Client: The target is the group 1 truncated hemoglobin GlbN, from bacteria, and the binder is a nanobody. Residues are numbered sequentially along each chain as shown.

Target: MFVTGSPRSATAGSPPSTQAGSQKTLYERLGGYDAISAVVSDFGNRLFADPKLASSFGGLPPDRQARFKQLNVLMVCAATGGPCTYIGRAMPATHQGMKITDIQFDQVAAHLVTTLDKFKVPQPEKGELLAIIGGLRGDIVGK

Starting nanobody: QVQLQESGGGLVQAGGSLRLSCAASGNTSSLLIMGWYRQAPGKEREFVAAIWKSGSAFYADSVKGRFTISRDNAKNTVYLQMNSLKPEDTAVYYCASLTSDYWGQGTQVTVSS

Folding the sequences together gives this model.
């Protein structure tokens, strides 16, 4: 369910004034599918390696890691207005029985910020993604 | 529009503590996630800590266990309690909204060894 990188962070702070008066989707502002895929891969690897998240991500076989990344690319692509269909289970069902805590959720958010900063995602786009993730807390925590 | 103003920076000896404050004014209803970044001379600005409007918080690994972020939504103020300070914590500390492009002017923290 997580986020994207953008190779376009060189224009941070500038308003987008050149698009014929239309706002770009968040998907486009993040740099599209390949940028999202790179970010989700970096983010996923941080989760898989974090001992504090081992109850959810520890010891995942490579195929399960790849599936996690694929589903999150599709989710982020769809949620940001991209041309994707999310093919996974609804967030409550996906997390049923995992007993994810607020502390674990916030550790995931820290990794997301770290990834977004590595890819130099501008503050507005980073903020929109964090808001999307924050909206999922109720579907994820305590299930 | 939102304005962010930091305060509480200063000079402190290693092992000491400081408490930074960030007062937000203007249309503050949109400040879902507030946080702190820092920038040491010659280095890139780096994430320190952030806090959701709900009060839940997250931290960079380099400060976890030593720094505590909190917020008072009634006062539109975010705090960073910095304990066990080290010389490598020396930086300009910026308050920021992580959900919008609002930044404070920064407050200097200097930790002498």
């Amino acid at each position: 369910m997580f986020v994207t990188g953008s190779p376009r962070s060189a224009t941070a702070g500038s308003p987008p004034s050149t698009q014929a008066g239309s706002q770009k989707t968040l998907y486009e502002r993040l740099g599209g599918y390949d940028a999202i895929s790179a970010v989700v891969s970096d983010f996923g690897n941080r989760l898989f390696a974090d001992p504090k998240l081992a109850s959810s991500f520890g010891g995942l076989p490579p195929d399960r890691q790849a599936r996690f990344k694929q589903l999150n690319v599709l989710m982020v692509c769809a949620a940001t207005g991209g041309p994707c269909t999310y093919i996974g289970r609804a967030m409550p069902a996906t997390h049923q029985g995992m007993k994810i805590t607020d502390i674990q959720f916030d550790q995931v958010a820290a990794h997301l910020v770290t990834t977004l900063d590595k890819f130099k995602v501008p503050q507005p786009e980073k903020g929109e993604l964090l808001a999307i993730i924050g909206g999922l807390r109720g579907d994820i925590v305590g299930k | 529009q939102v304005q962010l103003q930091e305060s509480g920076g200063g000079l402190v000896q290693a092992g000491g503590s400081l408490r930074l404050s960030c007062a937000a004014s203007g249309n503050t209803s949109s400040l879902l996630i507030m946080g702190w970044y820092r920038q040491a001379p010659g280095k890139e600005r780096e994430f320190v800590a952030a806090i959701w409007k709900s009060g839940s918080a997250f931290y960079a690994d380099s400060v976890k266990g030593r720094f505590t972020i909190s917020r008072d939504n009634a006062k539109n103020t975010v705090y960073l309690q910095m304990n066990s300070l080290k010389p490598e914590d020396t930086a300009v500390y910026y308050c920021a909204s992580l959900t919008s492009d609002y930044w404070g002017q920064g407050t200097q923290v200097t930790v002498s060894s």

All the structures and binding effects here are calculated; none is measured. How does the L32Y mutant stack up against the parent sequence on binding?

Consultant: Behind it, by the predictions. Leu32 sits in CDR1 and rests against the target's Ala131, a small, greasy helix residue. In the mutant, Tyr32 loses that contact and only grazes target Gly134. A likely reason is that tyrosine is bulkier and more polar than leucine, so it suits this small patch less well. The parent sequence stays as it is; a change is carried forward only when its mutant is predicted to bind better.

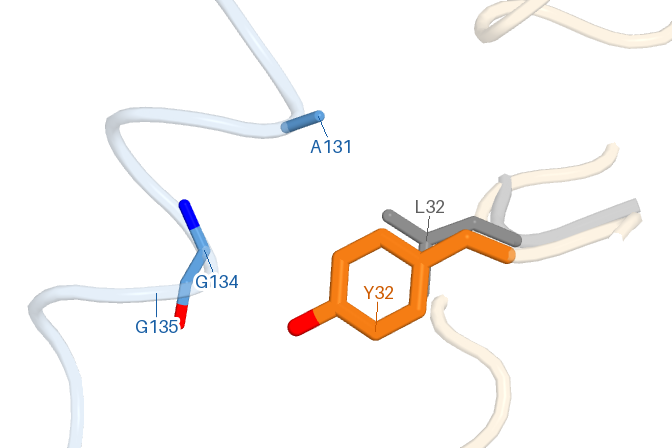
L32Y, with the old side chain in gray, the new one in orange, and target residues Ala131, Gly134 and Gly135 in blue. Here and below, any dashes link polar atoms that lie close in one sampled model; the text goes by what most predictions agree on, which may be fewer bonds.

Client: Say what T99R does to the interaction with the target.

Consultant: It is predicted to loosen it, by a large margin. Thr99 is in CDR3, where it lies against target Gly127. With arginine there, the modelling no longer finds a placement it trusts, so no new contacts can be read. Arginine is long and positively charged, and Lys126 is Gly127's neighbour in the target chain, so crowding or charge repulsion may be to blame.

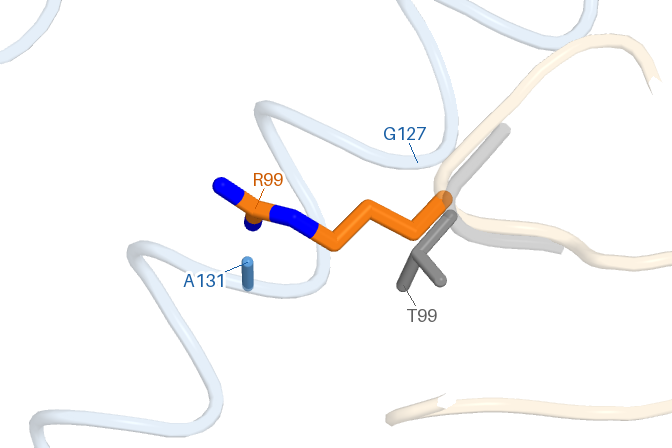
T99R, with target residues Gly127 and Ala131.

Client: Explain what A57L/F58V does to the binding of the binder.

Consultant: Together, the changes are expected to impair it severely. Both residues are in CDR2. Ala57 makes only slight contact with target Asp106, while Phe58 covers Asp106, Ala109, Ala110 and Val113. The double mutant has no reliable predicted pose. Valine lacks phenylalanine's broad ring, which may leave that largely greasy surface poorly covered, but leucine at 57 could be equally at fault. The pair doesn't separate them.

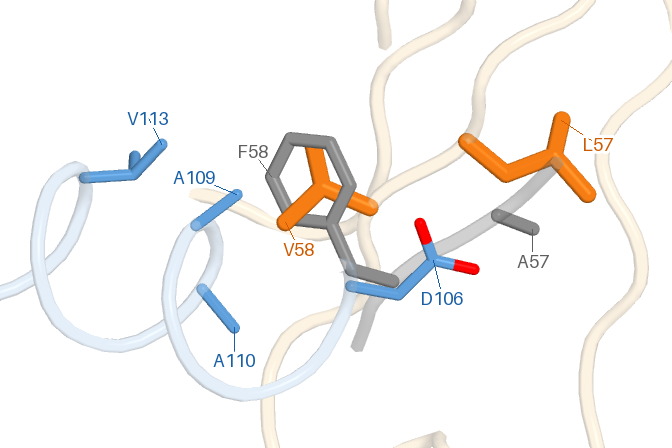
A57L/F58V, with target residues Asp106, Ala109, Ala110 and Val113.

Client: Is binding gained or reduced with A57Y?

Consultant: Reduced, and heavily, according to the predictions. This tests position 57 by itself. The small alanine that brushes target Asp106 becomes a large aromatic residue, and the model can't place the mutant with any confidence. The simplest inference is that there is little room here for a big side chain.

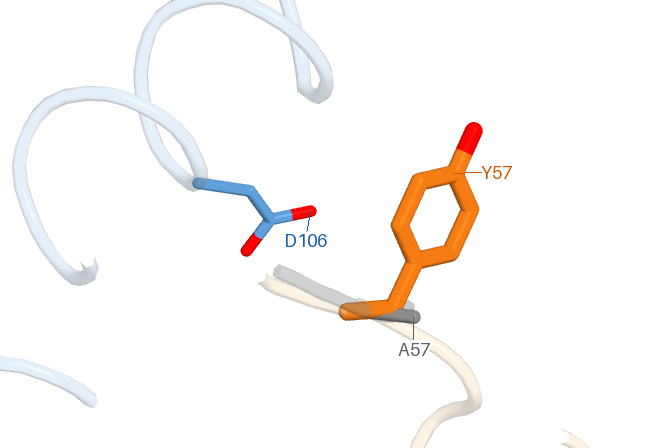
A57Y laid onto the earlier design's pose, with target residue Asp106.

Client: Does S56L/S97A render the binder less effective at binding the target?

Consultant: Yes, far less effective, as predicted. Ser56, in CDR2, hydrogen-bonds to target Asp106. Ser97, in CDR3, uses its backbone to hydrogen-bond to target Gln123. No dependable pose emerges for the double mutant. Leucine can't replace the serine hydroxyl facing Asp106, whereas alanine still has a backbone able to bond. That makes S56L the likelier culprit, though neither change is tested alone.

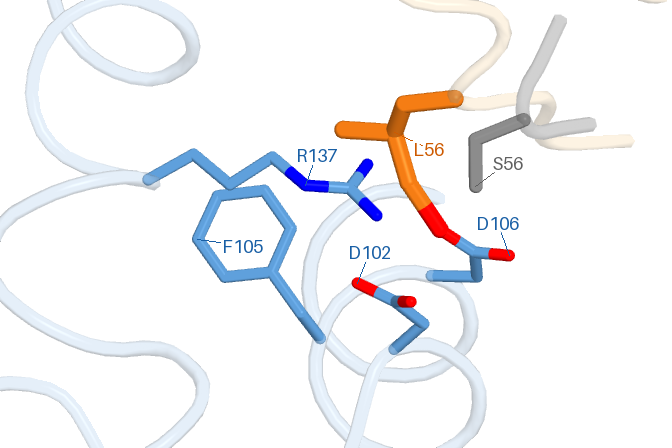
The S56L part of S56L/S97A, with target residues Asp102, Phe105, Asp106 and Arg137.

Client: How does the W52Y mutant stack up against the parent sequence on binding?

Consultant: Far behind it, in the predictions. Trp52, in CDR2, hydrogen-bonds to target Asp106 and lies against Gly134. Tyrosine is also aromatic and can also hydrogen-bond, yet the mutant's position on the target can't be modelled with confidence. Tyrosine is smaller than tryptophan, so it may not fill the same space.

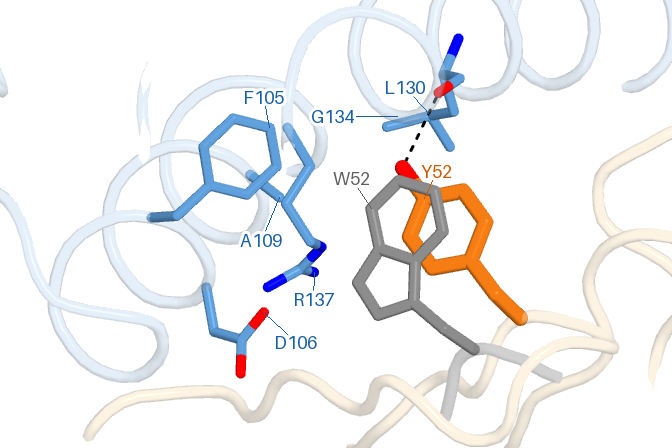
W52Y, with target residues Phe105, Asp106, Ala109, Leu130, Gly134 and Arg137.

Client: Say what W52E/F58I does to the interaction with the target.

Consultant: It is predicted to loosen it drastically. Trp52 loses its ring system and gains a negative charge, while Phe58 becomes a branched, non-aromatic residue. Again the computed pose can't be trusted. Glutamate would probably be repelled by target Asp106, which Trp52 hydrogen-bonds in the parent. Still, F58I alters the neighbouring greasy contact at the same time, so the blame can't be assigned.

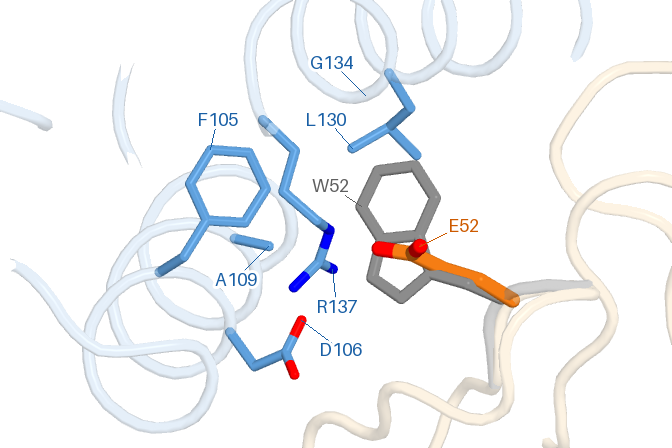
The W52E part of W52E/F58I laid onto the earlier design's pose, with target residues Phe105, Asp106, Ala109, Leu130, Gly134 and Arg137.

Client: Explain what A57G does to the binding of the binder.

Consultant: It is predicted to enhance binding, so Gly57 joins the parent sequence. The contacts don't explain why: alanine only skims target Asp106, and so does glycine. Glycine is the smallest residue, which agrees with the poor prediction for tyrosine here, but that is a pattern rather than a demonstrated cause.

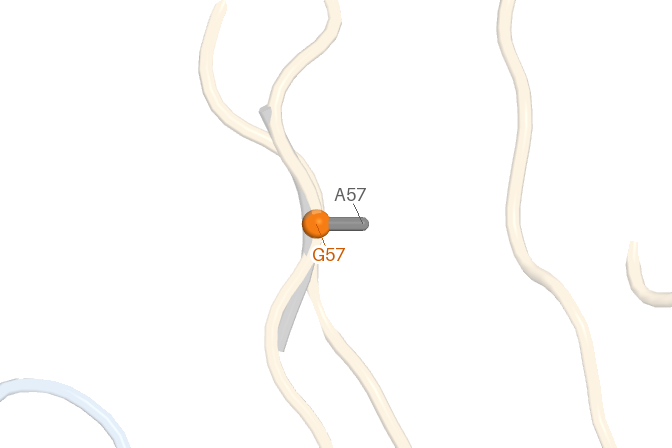
A57G in CDR2, with no target residue close enough to be drawn.

Client: Is binding gained or reduced with T99D?

Consultant: Neither; it is predicted to be about the same, and the parent sequence keeps Thr99. Asp99 still lies against target Gly127, as threonine does. Elsewhere, the binder's Lys64 now comes close to target Lys52, a pairing of like charges that is normally unfavourable. Aspartate is much shorter than arginine and carries the opposite charge, which may be why this position accepts it.

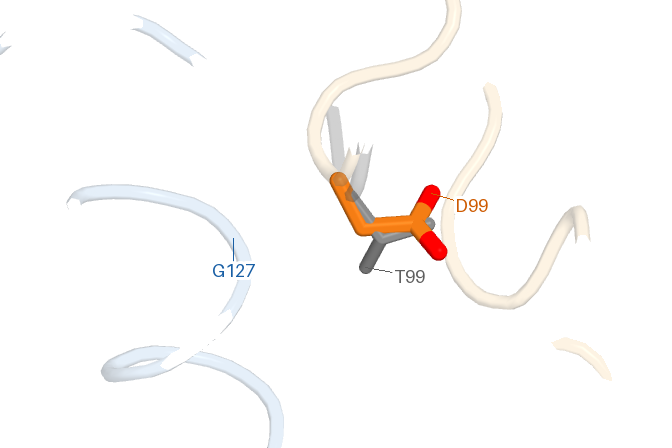
T99D, with target residue Gly127.

Client: Does G57A/L98H render the binder less effective at binding the target?

Consultant: Yes, much less effective, by prediction. G57A restores the starting alanine, which the original design carries with a confident pose. Leu98, in CDR3, lies against target Leu130. With both changes, the model offers no convincing placement. Histidine is more polar than leucine and so probably a poorer partner for Leu130. Suspicion falls on L98H, but the pair doesn't prove it.

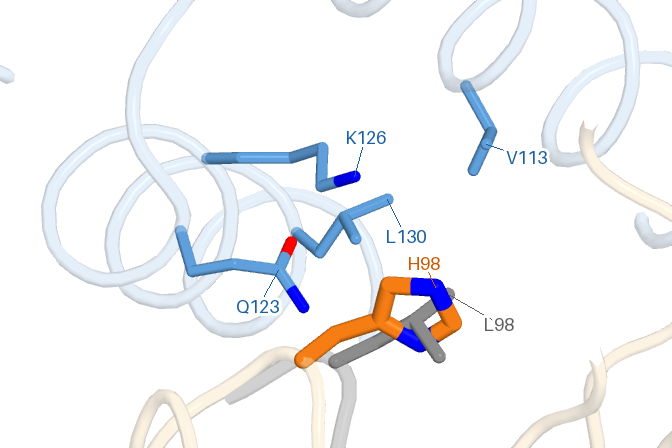
The L98H part of G57A/L98H laid onto the earlier design's pose, with target residues Val113, Gln123, Lys126 and Leu130.

Client: How does the W52L mutant stack up against the parent sequence on binding?

Consultant: A long way behind it, the predictions say. Leucine keeps some greasy character but has no side-chain group to hydrogen-bond with target Asp106, as Trp52 does. It is also smaller and lacks the aromatic rings that lie against Gly134. The mutant has no trustworthy pose. Since W52Y fares just as badly, neither greasiness nor hydrogen-bonding ability alone seems enough here.

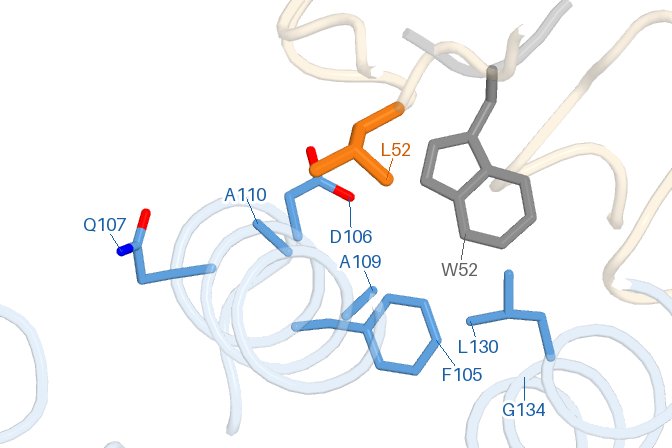
W52L, with target residues including Asp106, Ala109, Leu130 and Gly134.

Client: Say what A96T does to the interaction with the target.

Consultant: It is predicted to tighten it, and Thr96 enters the parent sequence alongside Gly57. Ala96, in CDR3, has only a slight contact with target Gln123; Thr96 forms a hydrogen bond with it. Threonine brings a hydroxyl that alanine lacks, a good match for a polar glutamine. The binder's Leu32 also rests against target Ala131 in this model, which may contribute.

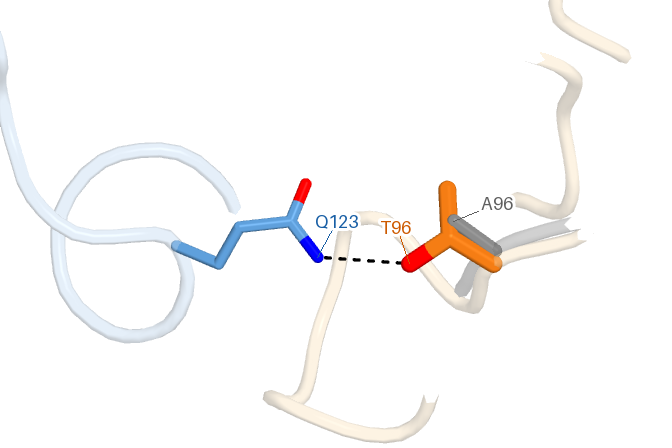
A96T, with target residue Gln123.

Client: Explain what F58Y does to the binding of the binder.

Consultant: It is predicted to impair binding badly. Phe58 still covers target Asp106, Ala109, Ala110 and Val113 in the parent. Tyrosine keeps the ring and adds a hydroxyl, yet the mutant can't be docked with confidence. The likely problem is a polar group pushed into a snug, mostly greasy contact. Here the change stands alone, so position 58 itself is shown to be sensitive.

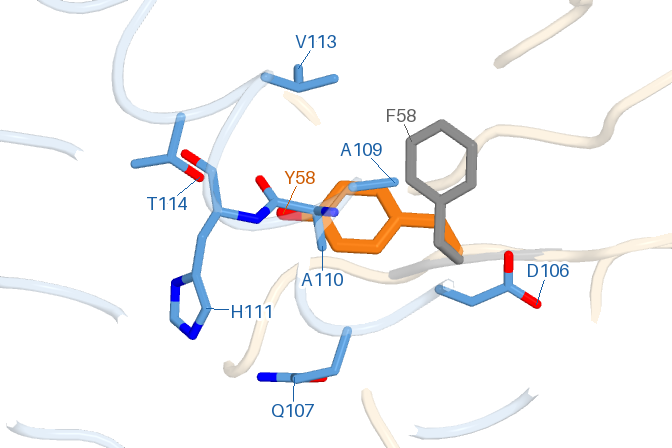
F58Y laid onto the earlier design's pose, with target residues including Asp106, Ala109, Ala110 and Val113.

Client: Is binding gained or reduced with G57W?

Consultant: Reduced, and by a lot, in the predictions. Gly57 only skims target Asp106, and replacing it with the largest side chain leaves the model without a credible pose. As with A57Y, bulk is the probable trouble.

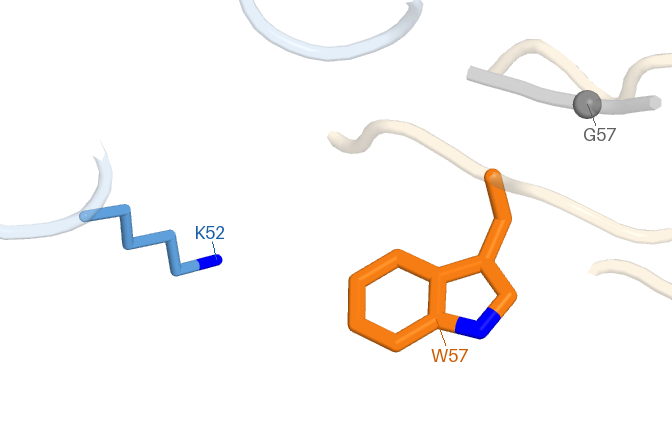
G57W, with target residue Lys52.

Client: Does L98Y/T99A render the binder less effective at binding the target?

Consultant: No, more effective, as predicted, and both changes enter the parent sequence. Tyr98 lies against target Gln123, Lys126, Gly127 and Leu130, a wider reach than Leu98 has, while Ala99 merely grazes Pro124. The binder's Asp101 now lies against Pro122 and Gln123, and its side chain hydrogen-bonds to Gln123's backbone.

There are losses too: Leu32's contact with Ala131, the backbone hydrogen bonds from Ser97 and Ser100 to Gln123, and the one between the backbones of residue 98 and Gly127. Tyrosine's larger aromatic surface probably helps, but the two changes aren't separated.

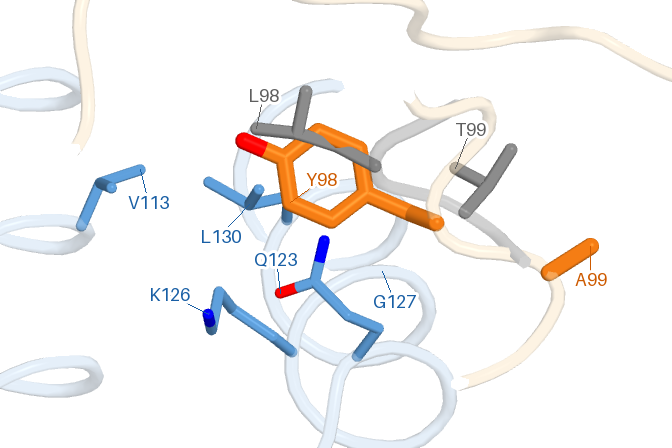
L98Y/T99A, with target residues Val113, Gln123, Lys126, Gly127 and Leu130.

Client: Which sequence is the best overall?

Consultant: The parent sequence as it now stands, with A57G, A96T, L98Y and T99A. It is predicted to bind far better than the starting design, and its modelled interface is confident.

Final nanobody: QVQLQESGGGLVQAGGSLRLSCAASGNTSSLLIMGWYRQAPGKEREFVAAIWKSGSGFYADSVKGRFTISRDNAKNTVYLQMNSLKPEDTAVYYCTSYASDYWGQGTQVTVSS

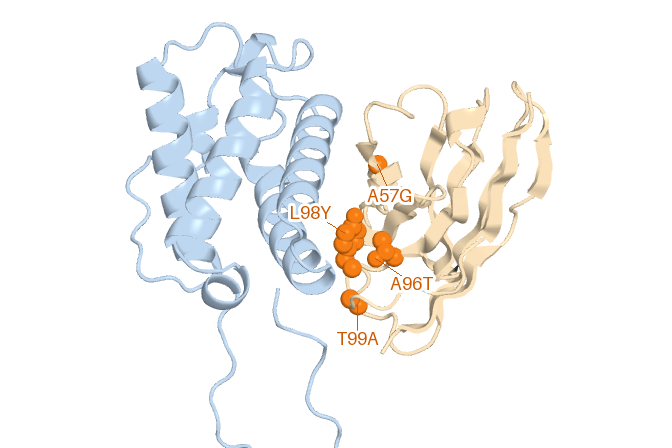
The whole final complex, with the target in pale blue, the binder in pale orange, and the side chains that differ from the start as orange spheres.

Client: So what does this target want from a binder?

Consultant: The predictions favor a CDR2 that keeps tryptophan at 52, where tyrosine and leucine each fail alone, and phenylalanine at 58, where even tyrosine fails. Trp52 serves Asp106, Leu130 and Gly134 in the final model; Phe58 covers the greasy stretch from Ala109 to Val113. Between them, position 57 should stay tiny: glycine is best, and large aromatics should be avoided. Serine at 56 looks worth keeping for its hydrogen bond to Asp106, though its replacement is tested only alongside S97A.

In CDR3, a small hydroxyl residue at 96 suits Gln123. A broad aromatic at 98 appears to suit the surface from Gln123 to Leu130, and histidine looks risky, but both are tested only in pairs. Position 99 tolerates threonine or aspartate, and alanine beside Tyr98; arginine is the one to avoid.

In CDR1, leucine at 32 is preferred to tyrosine, although its contact with Ala131 is absent from the final model and so isn't essential. Around these, Tyr37 hydrogen-bonds to Asp117 and Lys126, Glu44 pairs its negative charge with Lys120, and Ile33 and Phe47 meet the greasy Leu130 and Val113. None of those residues is varied here, so keeping them is the cautious choice rather than a tested rule.